Side-chain substitutions in a nanobody modelled against a bacterial aldolase

The target was a bacterial 2-dehydro-3-deoxy-phosphogluconate aldolase: MNPIFEKITNLKIIPVIKIEKSNATVPLGEALIKGGMQAIEITYRTDAAEKVINIVRKRFPDILLGAGTILTIDQVKSAMNAGAQFLQQYLLLLLD

The starting binder was a nanobody, numbered sequentially along its chain: EVQLVESGGGLVQAGGSLRLSCVASGITLSINQNAWYRQPPGNERDWVATIIRDLPFYADSVKGRFTVSRDNAKNTLYLQMNSLEPEDTATYYCWDHKHAIWGQGTLVTVSS

All structures and changes in binding were computational predictions, and none was checked by measurement.

With tyrosine in place of Gln33 in CDR1, the binder was predicted to bind more weakly than its parent, the best design so far. Neither had a reliable pose, so contacts could not explain the difference.

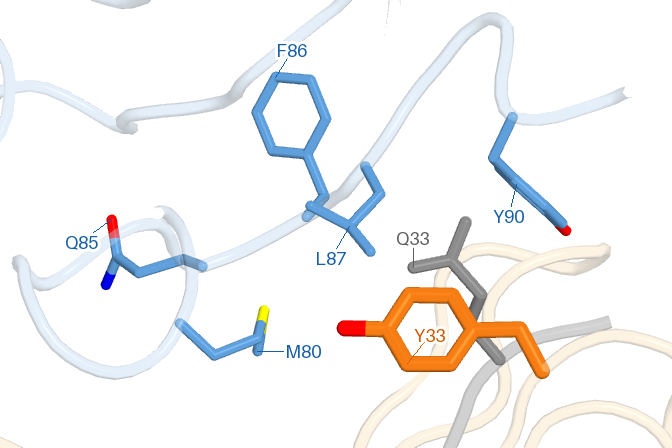
Tyrosine (orange) in place of Gln33 (gray), with target residues (blue) including Phe86, Leu87 and Tyr90. The close-ups each come from a single predicted structure, whose polar contacts are dashed; the text goes by what most predictions agree on, which may be fewer bonds.

Our calculations indicated that methionine in place of Gln33, leucine in place of Ile52, tyrosine in place of Phe57 and methionine in place of His97 together disfavored complex formation. These changes spanned all three CDRs and left the pose uncertain.

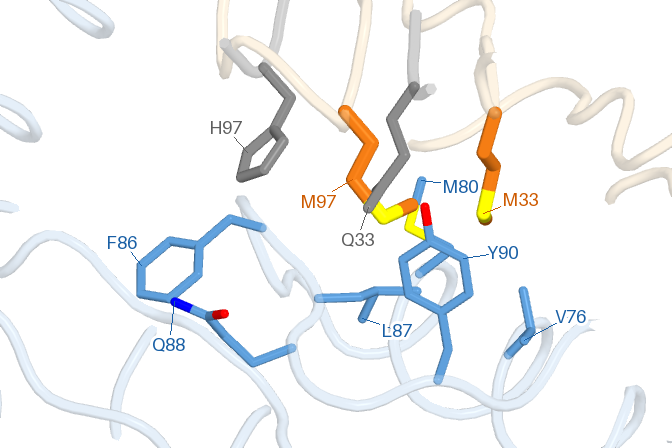
Methionines in place of Gln33 and His97, with target Phe86, Leu87 and Gln88.

A variant with lysine in place of Asn32, isoleucine in place of Gln33, phenylalanine in place of Trp95 and valine in place of Ala100 was computed to be unfavorable for binding. These CDR1 and CDR3 changes gave no dependable interface to interpret.

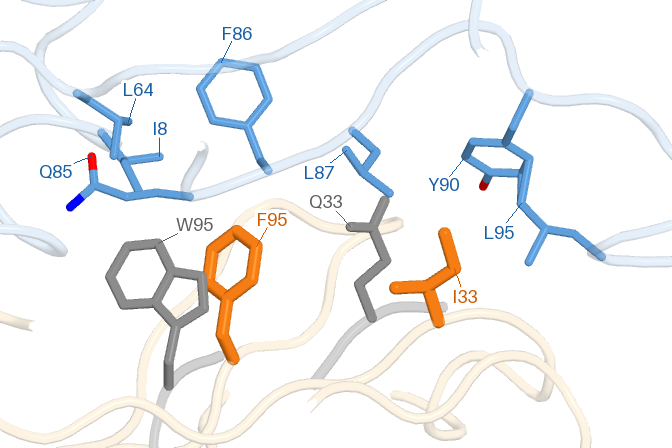
Isoleucine in place of Gln33 and phenylalanine in place of Trp95, with target Leu64, Gln85 and Leu87.

With methionine alone in place of Gln33, predicted binding was about as strong as before. Exchanging the amide for a nonpolar chain of similar length did not settle the pose.

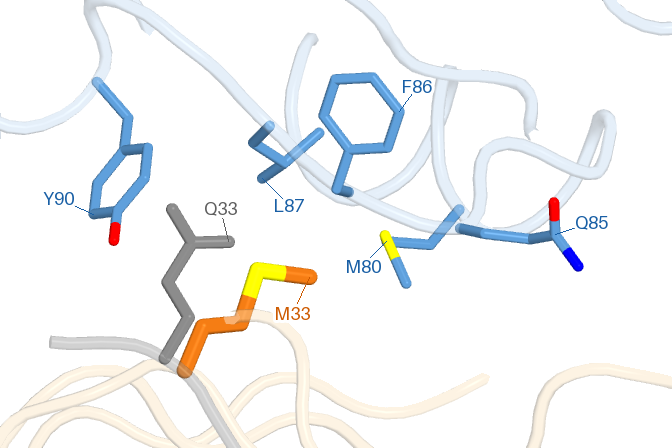
Methionine in place of Gln33, with target Phe86, Leu87 and Tyr90.

The calculations indicated that glutamate in place of Asn32 was roughly neutral toward complex formation. Despite the added charge in CDR1, the binder's placement remained unresolved.

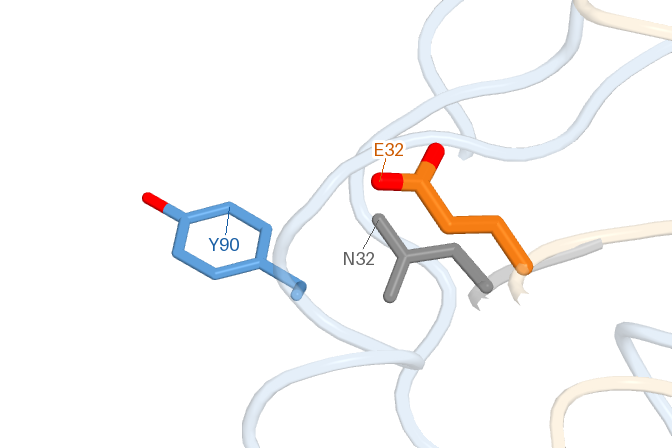
Glutamate in place of Asn32, with target Tyr90.

Valine in place of Ile52, tyrosines in place of Leu55 and Phe57, and arginine in place of His97 were jointly predicted to be about neutral for binding. No credible pose emerged, and the starting design remained the parent.

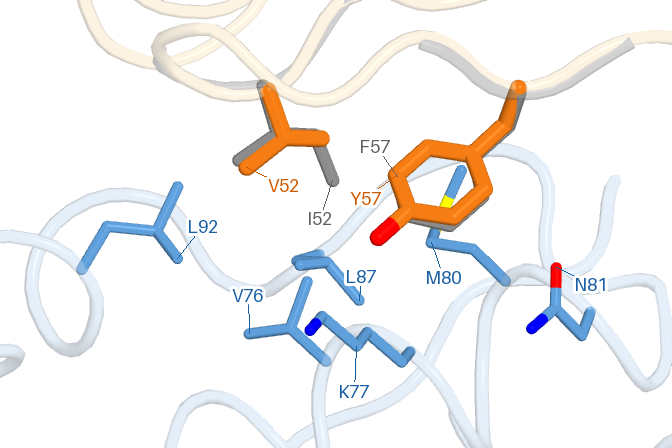
Tyrosine in place of Phe57 and valine in place of Ile52, with target Val76, Lys77 and Met80, the old binder overlaid on the new pose.

With isoleucine in place of Phe57 in CDR2, the binder was predicted to bind more strongly. A well-defined pose appeared, in which Ile57 lay against Val76 and Lys77 on a target helix. A compact aliphatic group may have fitted this surface better than an aromatic ring. This variant became the parent.

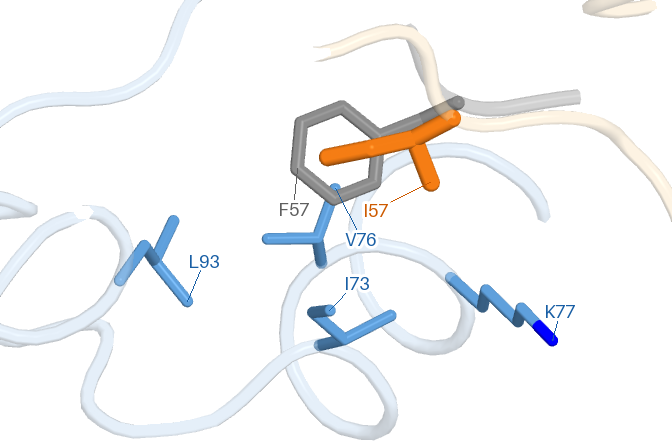
Isoleucine in place of Phe57, with target Ile73, Val76 and Lys77.

In the calculations, serine in place of Trp95 in CDR3 had little effect on complex formation. Tryptophan had rested on target Leu64 and Gln85 and hydrogen-bonded to the Gln85 backbone, whereas serine made no lasting contact. Those interactions therefore appeared dispensable, although the parent kept Trp95.

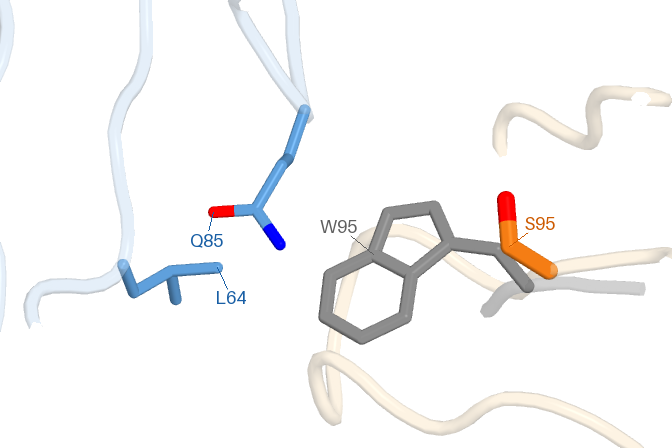
Serine in place of Trp95, with target Leu64 and Gln85.

Arginine in place of Gln33 was predicted to be strongly unfavorable for binding. Glutamine had packed against target Leu87 and Tyr90, hydrogen-bonding to the backbone of the former and to the latter. With arginine, the pose became unreliable. Together with the tyrosine and methionine results, this suggested limited room for a larger side chain.

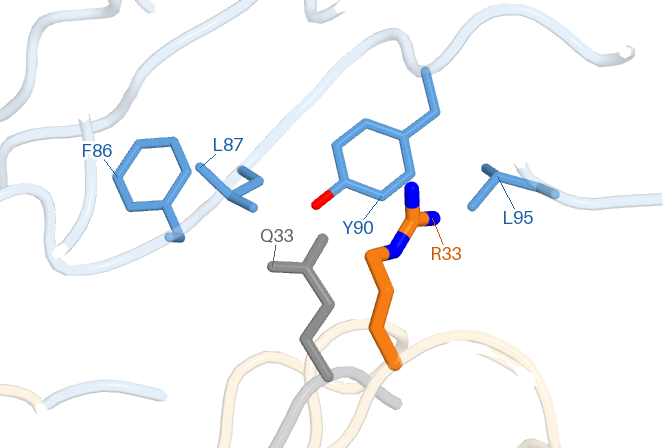
Arginine in place of Gln33, with target Phe86, Leu87 and Tyr90.

With asparagine in place of Ala100 in CDR3, predicted binding was weaker. Alanine had only grazed target Met1 and Leu64, yet the variant lost its defined pose. Such light contacts did not readily explain the result.

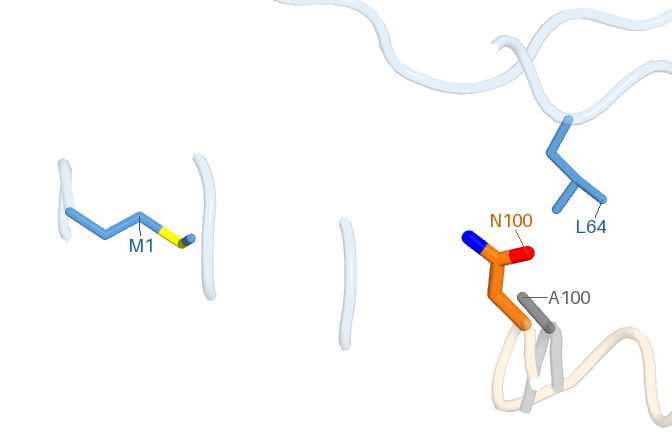
Asparagine in place of Ala100, with target Met1 and Leu64.

Our calculations indicated that leucine in place of Ile52 in CDR2 strongly favored complex formation. Isoleucine had packed against target Tyr90, while leucine also reached Leu87. The binder's Asn32 gained a backbone hydrogen bond to Tyr90, and its Ile57 lost contact with Lys77. Branching one carbon farther from the backbone probably let leucine fill this hydrophobic site better. The variant became the parent.

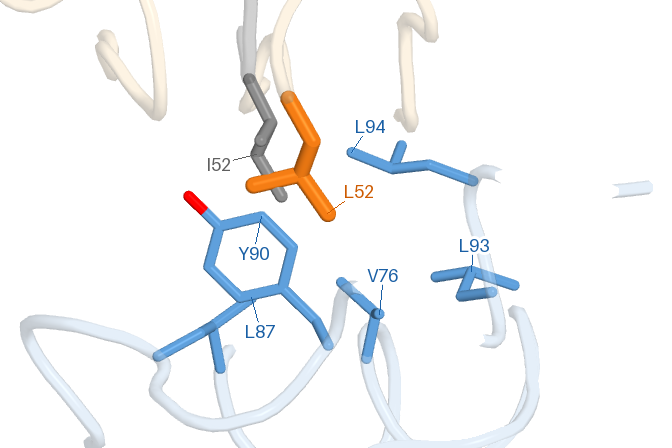
Leucine in place of Ile52, with target Leu87 and Tyr90.

Isoleucine in place of Leu52, glutamate in place of Ile57, tryptophan in place of Tyr58 and glycine in place of Ala59 were together computed to be highly unfavorable for binding. No trustworthy pose remained. Tyr58 and Ala59 had merely brushed target Lys77 and Asn81, respectively, so undoing the leucine and putting a charge beside target Val76 were plausible causes, though not separable here.

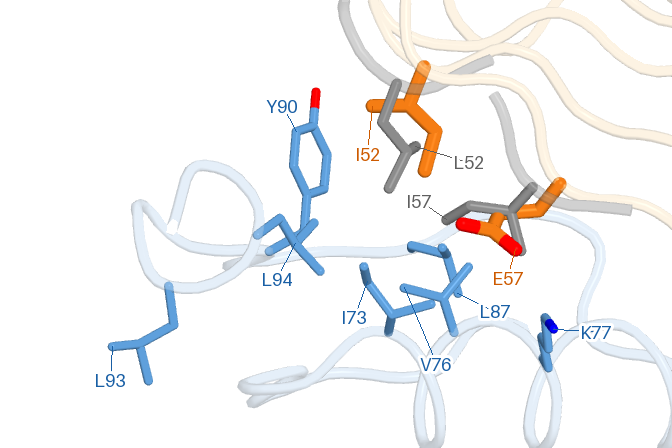
Isoleucine in place of Leu52 and glutamate in place of Ile57, with target Val76, Leu87 and Tyr90.

With glutamate in place of Asn32, isoleucines in place of Thr50 and Arg53, and proline in place of His97, the binder was predicted to bind more strongly. Thr50 had scarcely reached target Met80, whereas Ile50 packed against Met80 and Leu87. Binder positions 32, 53 and 97 kept their respective contacts with Tyr90, Leu94 and Phe86, and framework Trp47 exchanged packing on target Asn81 for a hydrogen bond. Better hydrophobic coverage may have helped, but no single substitution could be credited. All four were carried forward.

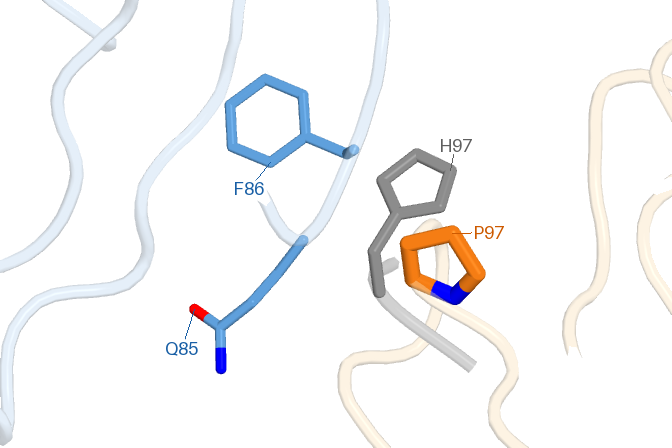
Proline in place of His97, with target Gln85 and Phe86.

The calculations showed glutamine in place of Tyr58 in CDR2 to be roughly neutral toward complex formation. Both residues only skimmed target Lys77, and a new contact between the binder's Ile57 and target Ile73 brought no clear benefit. Tyr58 was retained.

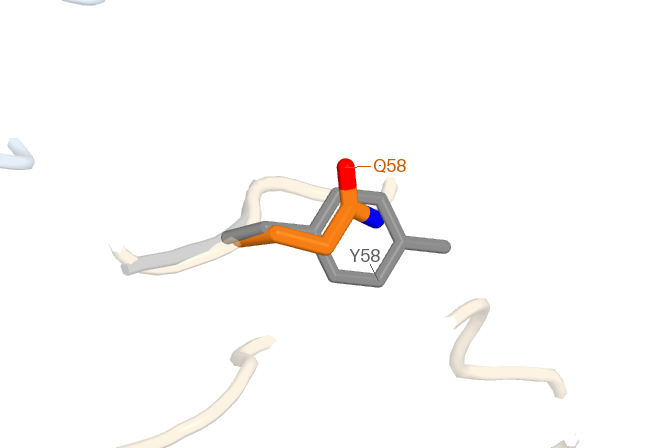
Glutamine in place of Tyr58, with no target residue near enough to be drawn.

Lysine in place of Pro97 in CDR3 was predicted to be unfavorable for binding. It preserved the packing on target Phe86 and added hydrogen bonds to Gln88 and the Leu87 backbone. The binder's Glu32 also gained a hydrogen bond to Tyr90, while its Gln33 lost contact with Phe86. The extra bonds perhaps failed to repay the cost of desolvating a charge and ordering a more flexible residue.

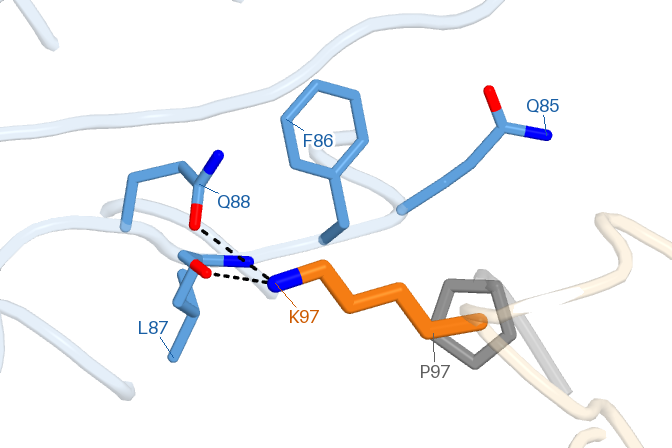
Lysine in place of Pro97, with target Phe86, Leu87 and Gln88.

With asparagine in place of Glu32, isoleucine in place of Leu52, arginine in place of Ile53 and phenylalanine in place of Ile57, predicted binding was weaker. After these reversions, binder position 32 lost its hydrogen bond to target Tyr90, positions 50 and 52 both lost Leu87, and Arg53 hardly reached Leu94. Phe57 added contact with target Ile73 and Trp47 regained packing on Asn81, but these gains apparently did not compensate.

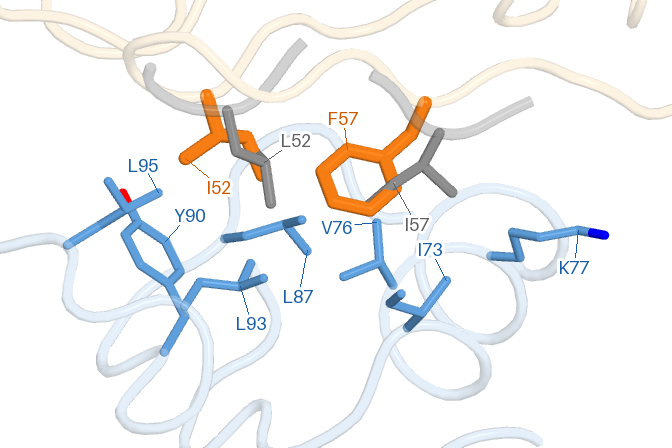
Isoleucine in place of Leu52 and phenylalanine in place of Ile57, with target Ile73, Val76, Leu87 and Tyr90.

Our calculations indicated that isoleucine in place of Tyr58 left complex formation about unchanged. Contact with target Lys77 stayed marginal, and the binder's Ile57 again reached Ile73. Position 58 thus seemed peripheral, and the parent was kept.

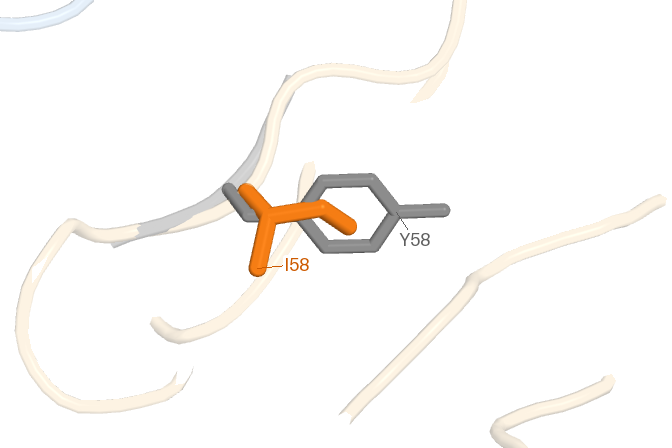
Isoleucine in place of Tyr58, with no target residue near enough to be drawn.

Valine in place of Leu55 in CDR2 was computed to be about neutral for binding. Leucine had covered target Leu93 and Leu94, while the shorter valine reached only Leu94, suggesting that the Leu93 contact contributed little. Leu55 was retained.

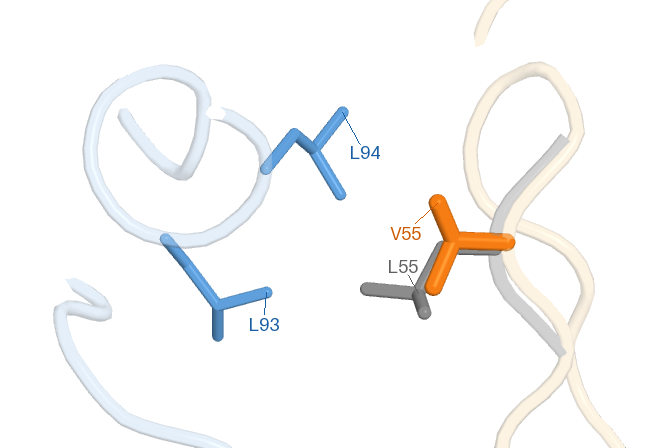
Valine in place of Leu55, with target Leu93 and Leu94.

The best design overall differed from the start in carrying Glu32, Ile50, Leu52, Ile53, Ile57 and Pro97. It had a confidently modelled interface and was predicted to bind far more strongly than the starting nanobody.

Its sequence was: EVQLVESGGGLVQAGGSLRLSCVASGITLSIEQNAWYRQPPGNERDWVAIILIDLPIYADSVKGRFTVSRDNAKNTLYLQMNSLEPEDTATYYCWDPKHAIWGQGTLVTVSS

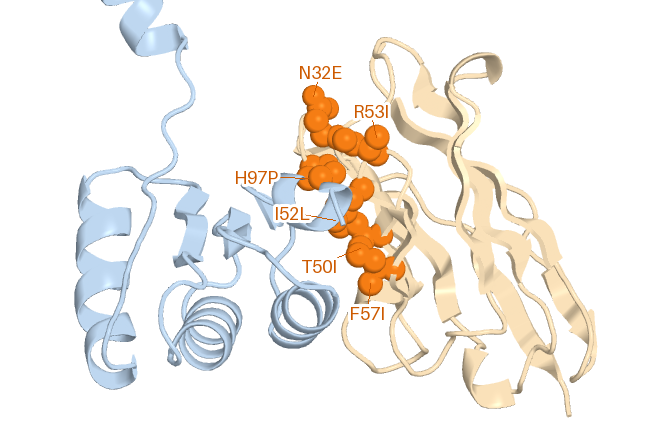
The final complex, with the target pale blue, the binder pale orange and side chains differing from the start as orange spheres.

Against this target, the predictions favored a largely aliphatic CDR2. The clearest evidence supported leucine at binder position 52, against target Leu87 and Tyr90, and isoleucine at 57, against Val76. Ile50 on target Met80 and Leu87, Ile53 on Leu94, Pro97 on Phe86 and Glu32 at Tyr90 were favored only as a group. Gln33 suited the target strand bearing Phe86 and Leu87, where it hydrogen-bonded to the backbone. The framework added modelled contacts that were never varied: Tyr37 to the target's Ala84 backbone, Trp47 to Lys77, Met80 and Asn81, and a salt bridge from Asp60 to Lys77, which also lay near the binder's like-charged Lys63.

Binder positions 55, 58 and 95 each tolerated a smaller residue. The predictions argued against arginine or tyrosine at 33, lysine at 97, asparagine at 100 and a return to isoleucine at 52. Overall, they favored well-fitted nonpolar side chains around target Val76, Leu87 and Tyr90, while additional hydrogen bonds alone did not ensure an improvement.